Target, a bacterial cytokinin riboside 5'-monophosphate phosphoribohydrolase: MRPPRAYENPEFMYSEHARSLRILAEYYYPLHRFDELGVTDTVVFFGSARIPAPEKRQKPNPHSRINEFDTFYDAAREVSRRLTSWNLETAVPKGRSFLVCTGGGPGIMEASNRGAYDAGGQSIGLNIELPKEQFPNPFISDELNFDFHYFFTRKFWFLYYARALIAFPGGYGTLDELFETLTLQQTMNIRNRVPVFLYGKRFWERLIDFDFLVEYGLISPQDRDLFQTVDTVQEAMDAMIPVLEKQL

Starting design, a 72-residue minibinder: SERERRNRRLVKRLARAQRRMGIKADEETERIAEKILKEHPDLAVVLMTIAAMSPEIAAFLLRFLIEERGNE

Predicted structure:
């Protein structure tokens, strides 16, 4: 009776001694799938996990104004749909492919994966095992649906193939991912920077006074230019598509 | 120790790759990286394995590792 190979033994593979192997798996497994499917470029969508799909919308609650943000789901879905249509019709024939990439959860992430699905394209979900976020949304492509245990490997995969990034309104998780990106971009060569778009001018201007940070010297005037704001689906497409076409 | 010298060489190589990529890599970030790899020898194995294929990929991954653990 032959003993199992080490990598077929779950007691070993989940042990303390195999932690480096599990970390490496979080690098190599997505790389393997991306190589199989020819994925080398992504457009990353961030946003609230709480903004519901149209079929799950509830009546207004007098203690919460989240329903005023319902249209951001529809906007993320449509931006993603138009981006995916552009990818299939324009980028793919030129030997490139720009896939929608999200954190795999509900809300804006779901809307973004759903828009790609609506257009007949593939999309990526980079899920993480958290107590409150157990299930990937149903619109992620099966072959590109990943679950991460390690935050730094997931963050690596969010940005390594990113060619543009769009953030919709959200809470602490969205802000964390956005500011991690902006902090990285502050030090990068301008030619290597990922273009960043903030969707929803009223939300972002009300939430963060970036000009105040510049006024007091807390960020430079050049740091203020690391992103641009857009306020409609058409405006988002008019800003994003030319940037992506320059990379063709 | 031999491991500490190897970690130091790895960190310096990846820091040079980070600087070529425009990622901030100074004496402080290098010290944080060396501390992380001393405390977590398995992360050093991960970075060495990836760096053998691409120093740039390992350098990019190291940036996120420093950010995550540098706040501890």

The site is mostly helical. Binder helix 3 lies against target S20, I23, L24 and Y27, while helix 4 covers a largely aromatic patch around target F152, F156, L159 and Y160. A binder loop meets target T187 and M188.

All structures and outcomes here are computed predictions, untested by experiment. Each variant is built on the running best, initially the starting design, and its mutations carry forward only if it ranks higher.

## Variant 1: I57L

Is the I57L variant a stronger binder than the starting design?

Prediction: No, far weaker. In binder helix 4, I57 contacts target Y27, F156 and Y160, whereas leucine keeps only Y160. The side chains are equal in size, so leucine's different branching probably fits these rings poorly.

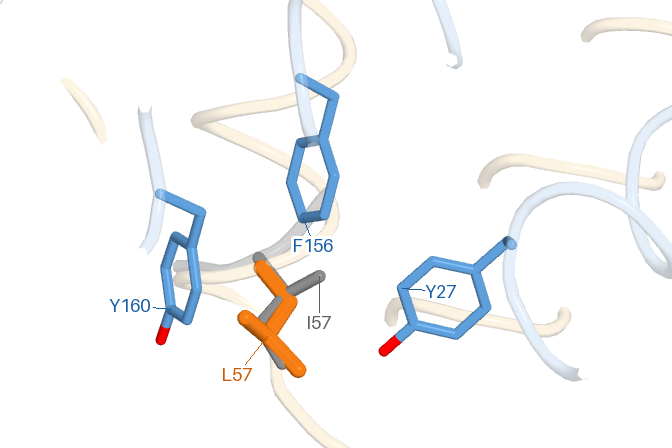
I57L, with the old side chain gray, the new one orange, and target Y27, F156 and Y160 blue. The close-ups each come from a single predicted structure, whose polar contacts are dashed; the text follows the consensus of the predictions, so the two can differ.

## Variant 2: F60E

Does the F60E variant still hold onto the target as well as before?

Prediction: No, much less well. F60, in binder helix 4, rests against target F156, L159 and Y160. Glutamate loses L159, and binder E68 loses its hydrogen bond to the target F152 backbone. Placing a charge on this hydrophobic patch likely outweighs new contacts elsewhere with target T187 and L184.

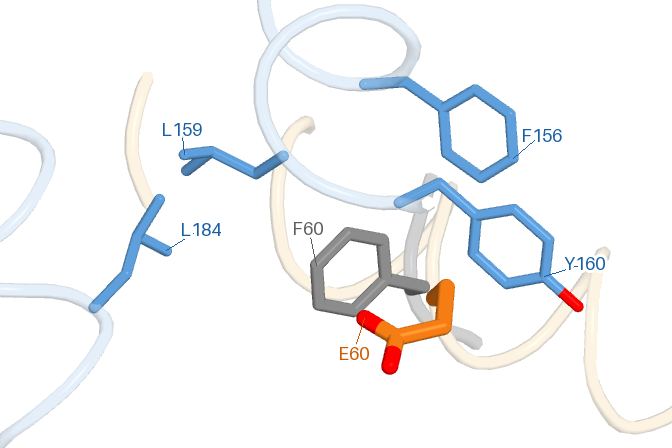
F60E beside target F156, L159 and Y160.

## Variant 3: I57R

What consequence does I57R have for binding?

Prediction: Binding becomes stronger. Arginine retains the contacts with target Y27, F156 and Y160 and adds a hydrogen bond to Y161. Its long stem seems to replace isoleucine's packing while its tip reaches a polar partner. I57R joins the running best.

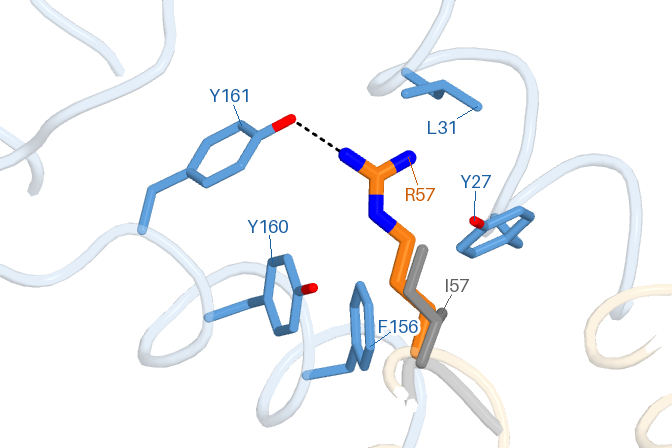
I57R among target Y27, F156, Y160 and Y161.

## Variant 4: I50F

Does I50F make the binder less effective?

Prediction: Yes, far less effective. Both side chains reach from binder helix 3 to target L24 and Y27, and binder M53 gains contact with target Y28. These contacts do not explain the drop, though the ring may be too bulky.

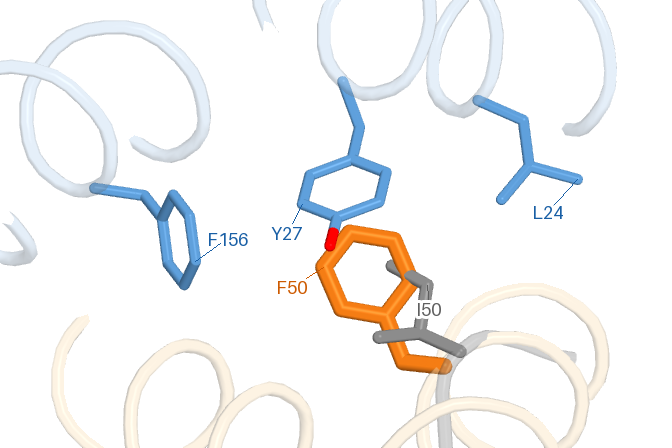
I50F near target L24, Y27 and F156.

## Variant 5: R57W

Is R57W a good or bad idea for binding?

Prediction: A bad idea; binding drops sharply. Tryptophan reaches target L31 and W157 but gives up Y27 and the hydrogen bond to Y161. Binder L61 also trades target F156 for Y27, suggesting that the large ring disturbs nearby packing.

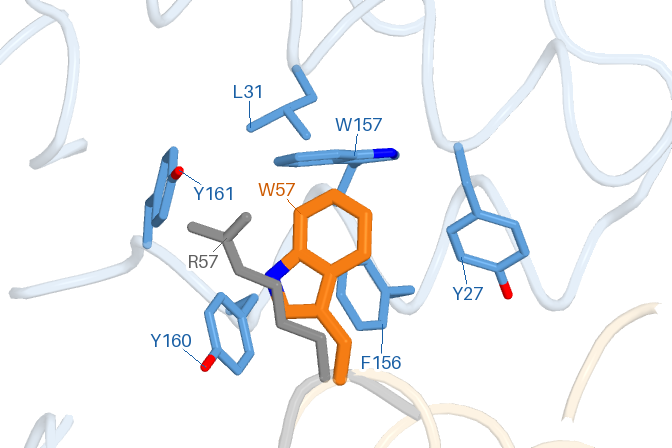
R57W with target Y27, L31, W157 and Y161.

## Variant 6: I23L

Is the I23L variant a stronger binder than the running best?

Prediction: No, about equivalent. Binder I23, in the loop, only grazes target T187 and M188. Leucine also brushes target L184, but such light contact probably contributes little.

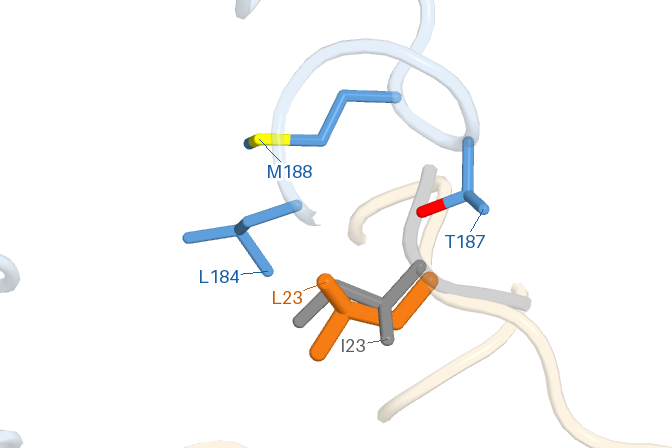
Binder I23L near target L184, T187 and M188.

## Variant 7: K24H

Does the K24H variant hold onto the target as well as before?

Prediction: Yes, about as well. Lysine and histidine at this binder loop position both lean on target T187, so the contact does not appear to need lysine's length.

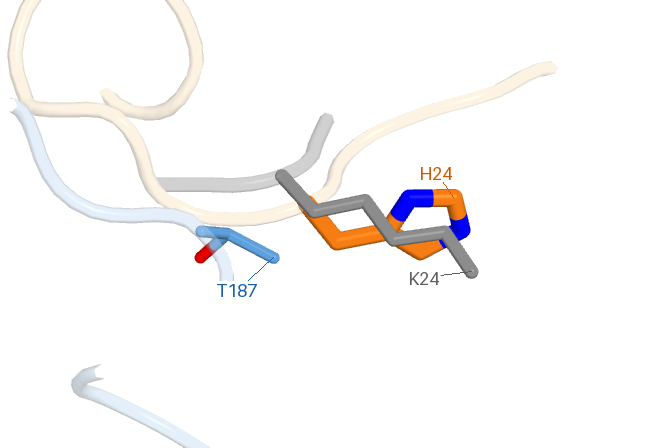
K24H beside target T187.

## Variant 8: T49F/F60L

What does T49F/F60L do to binding?

Prediction: Binding becomes much weaker. Beforehand, T49 in binder helix 3 touches target L24, and binder F60 meets target F156, L159, Y160 and L184. The variant cannot be placed reliably on the target. Crowding at 49 or lost bulk at 60 could be responsible, but their effects cannot be separated.

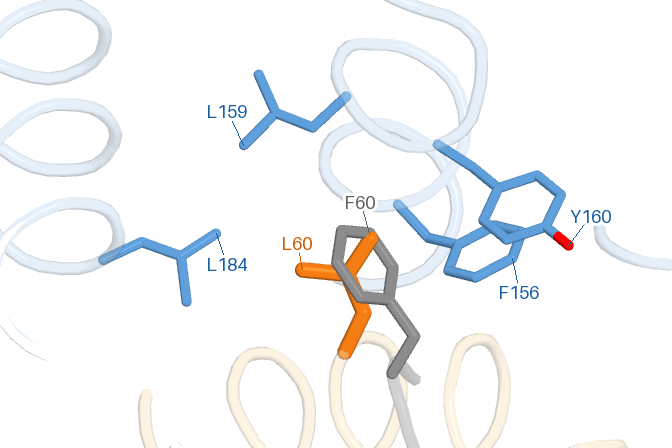
F60L with target F156, L159, Y160 and L184.

## Variant 9: L43V/F64P

Does L43V/F64P render the binder less effective?

Prediction: Yes, far less effective. L43 in binder helix 3 only skims target R19, I23 and F152, while F64 in helix 4 sits against target F152, K155, F156 and L159. The variant's binding position is uncertain. Proline removes the ring and may distort the helix, although L43V could share the blame.

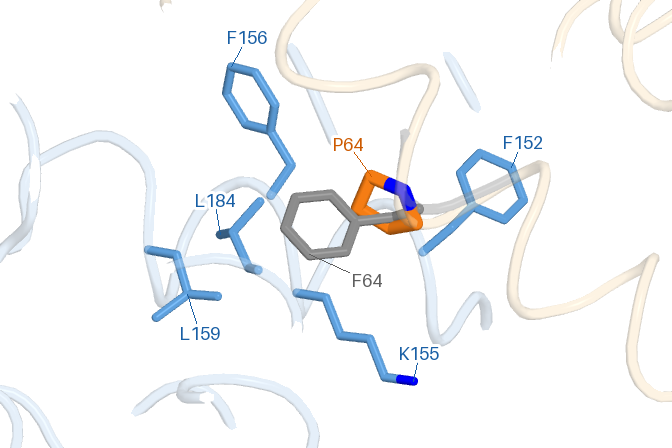
F64P, overlaid on the earlier design's pose, with target F152, K155, F156 and L159.

## Variant 10: F64H

F64H: good idea or bad idea for binding?

Prediction: Bad idea; binding falls steeply. Histidine keeps target K155 and F156 but loses F152 and L159. A smaller, more polar ring apparently covers this hydrophobic surface poorly.

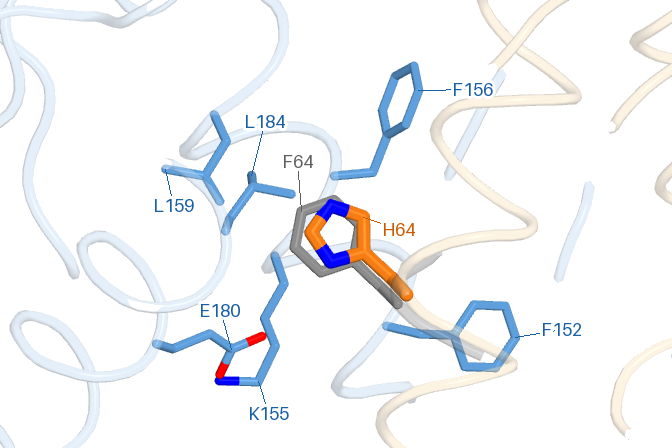
F64H among target F152, K155, F156 and L159.

## Variant 11: L65I

Does the L65I variant bind more strongly than the running best?

Prediction: Yes, more strongly. Either side chain in binder helix 4 contacts target F152. Elsewhere, binder L43 now settles against F152 too, and binder D42 regains a contact with target S20 that was lost with I57R. The altered branching may seat helix 3 better. L65I is carried forward.

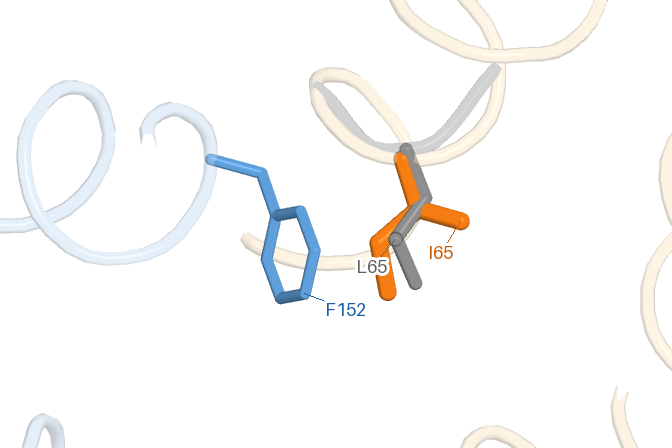
L65I beside target F152.

## Variant 12: K24E

Does the K24E variant keep its hold on the target?

Prediction: Yes, about as well as before. Glutamate touches target T187 as lysine does, suggesting that the charge at this binder loop position matters little.

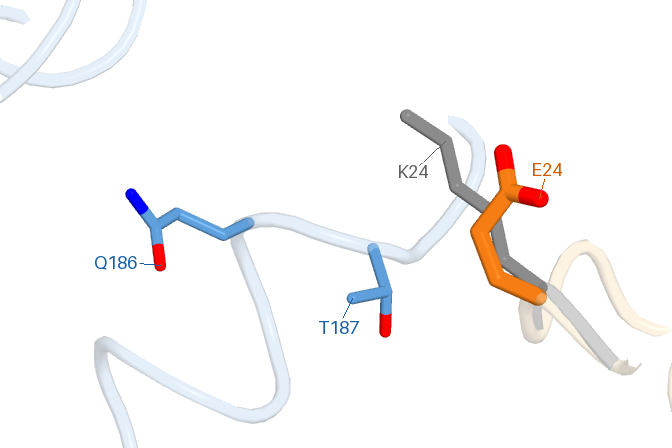
K24E near target Q186 and T187.

## Variant 13: F60M

What consequence does F60M have for binding?

Prediction: Binding becomes weaker. Methionine preserves contact with target F156, L159 and Y160 but loses L184. Although hydrophobic, its flexible chain probably fills the space less well than a broad ring.

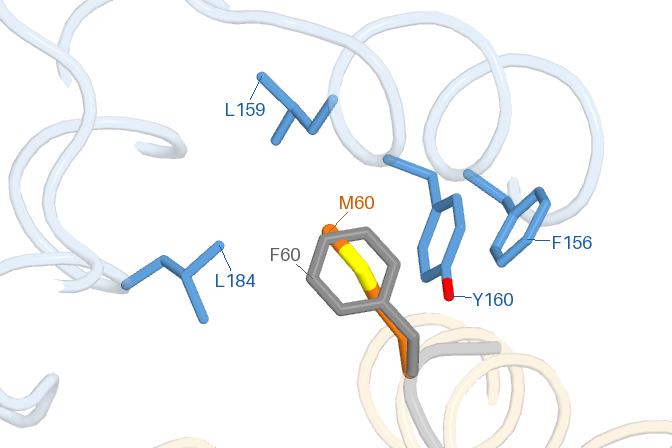
F60M with target F156, L159, Y160 and L184.

## Variant 14: E39R/M53E

Does E39R/M53E make the binder less effective?

Prediction: No, more effective. M53 in binder helix 3 has no lasting target contact, whereas glutamate lies against target Y28 and hydrogen-bonds to it. Position 39, in binder helix 2, has no stable target partner before or after. The new bond is a plausible cause, but neither mutation is tested alone. Both enter the running best.

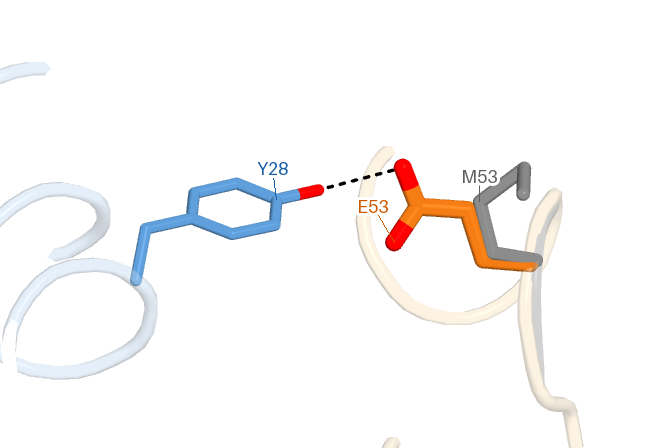
M53E beside target Y28.

## Variant 15: K35R

Is K35R a good or bad idea for binding?

Prediction: Neither, really; binding holds about steady. The mutation preserves a positive charge in binder helix 2, and neither side chain consistently reaches the target.

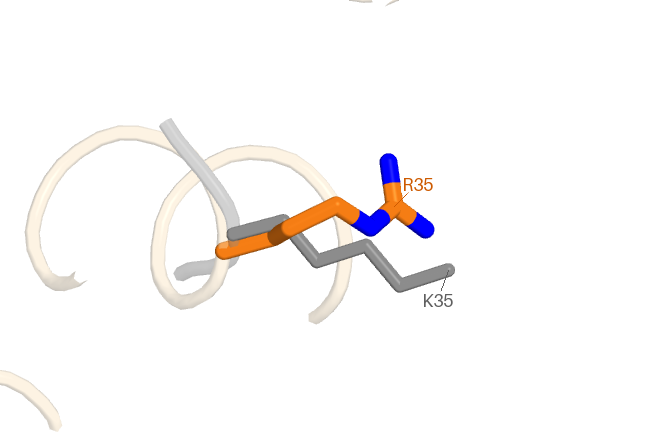
K35R, with no target residue close enough to draw.

## Variant 16: V45L

Is the V45L variant a stronger binder than the running best?

Prediction: No, roughly equivalent. V45 in binder helix 3 rests on target S20, which leucine only brushes. Contact with this small polar residue seems to count for little here.

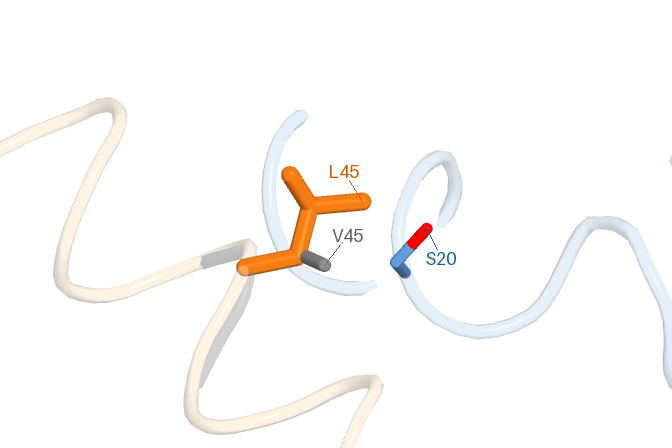
V45L near target S20.

## Variant 17: R57W

With R39, E53 and I65 now in the binder, does the R57W variant hold on as well as the running best?

Prediction: No, it holds on less well. Here arginine contacts target F156 and Y160 and hydrogen-bonds to Y161. Tryptophan adds packing against target Y27, L31, W157 and Y161, but bonds to Y160 instead. Both tryptophan variants lose the Y161 bond, and broader contact apparently does not compensate.

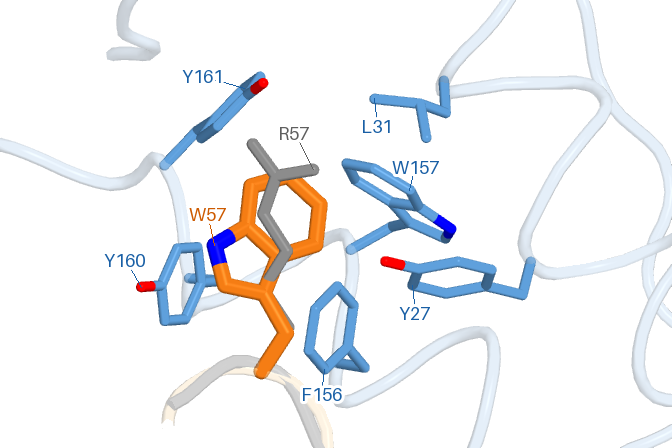
R57W among target Y27, L31, F156, W157, Y160 and Y161.

## Variant 18: F64R

How does F64R affect binding?

Prediction: Binding becomes weaker. Arginine keeps target F152, K155, F156 and L159, adds L184 and forms a salt bridge with E180, while binder R63 loses target L184. The salt bridge probably cannot repay the loss of a nonpolar ring.

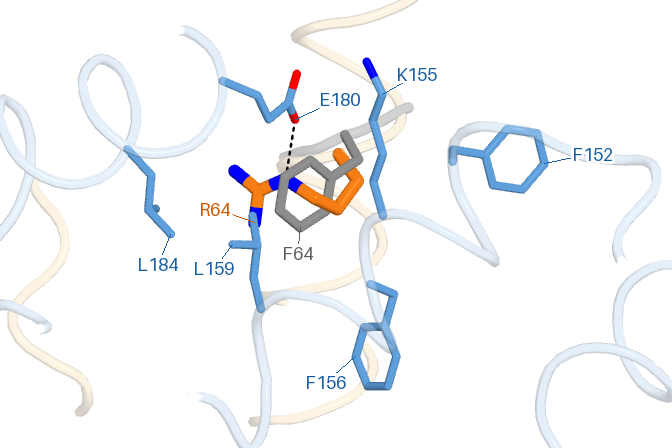
F64R with target F152, K155, F156, E180 and L184.

## What the target wants

The best design overall carries E39R/M53E/I57R/L65I and is predicted to bind far better than the start: SERERRNRRLVKRLARAQRRMGIKADEETERIAEKILKRHPDLAVVLMTIAAESPERAAFLLRFIIEERGNE

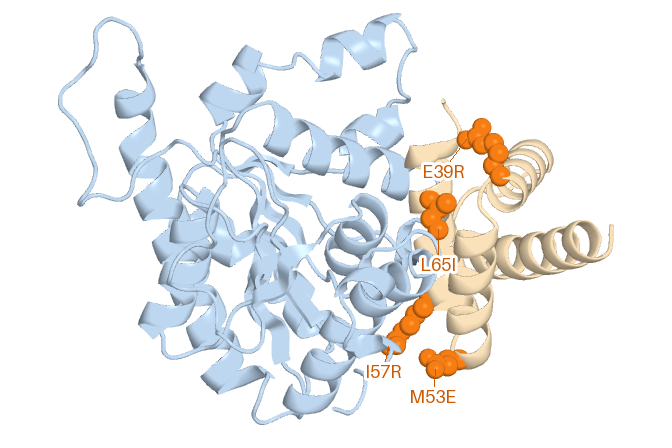
The final complex, with the target pale blue, the binder pale orange, and side chains that differ from the start as orange spheres.

The predictions favor a hydrophobic center on binder helix 4, with phenylalanines at 60 and 64 sharing target F156 and L159, and isoleucine at 65 against target F152. On binder helix 3, isoleucine at 50 suits target L24 and Y27 much better than phenylalanine does.

Around that center, they favor polar side chains that can hydrogen-bond to target tyrosines: arginine at binder position 57 for Y161, and probably glutamate at 53 for Y28, though the latter is tested only alongside E39R. Binder positions 23, 24, 35 and 45 tolerate the mutations tried, without predicted gain.

The predictions disfavor exchanging either central phenylalanine for a charged, polar or more flexible side chain, placing large rings at 50 or 57, and using leucine at 57. Shape appears to matter even between leucine and isoleucine, and added contacts do not by themselves bring stronger predicted binding.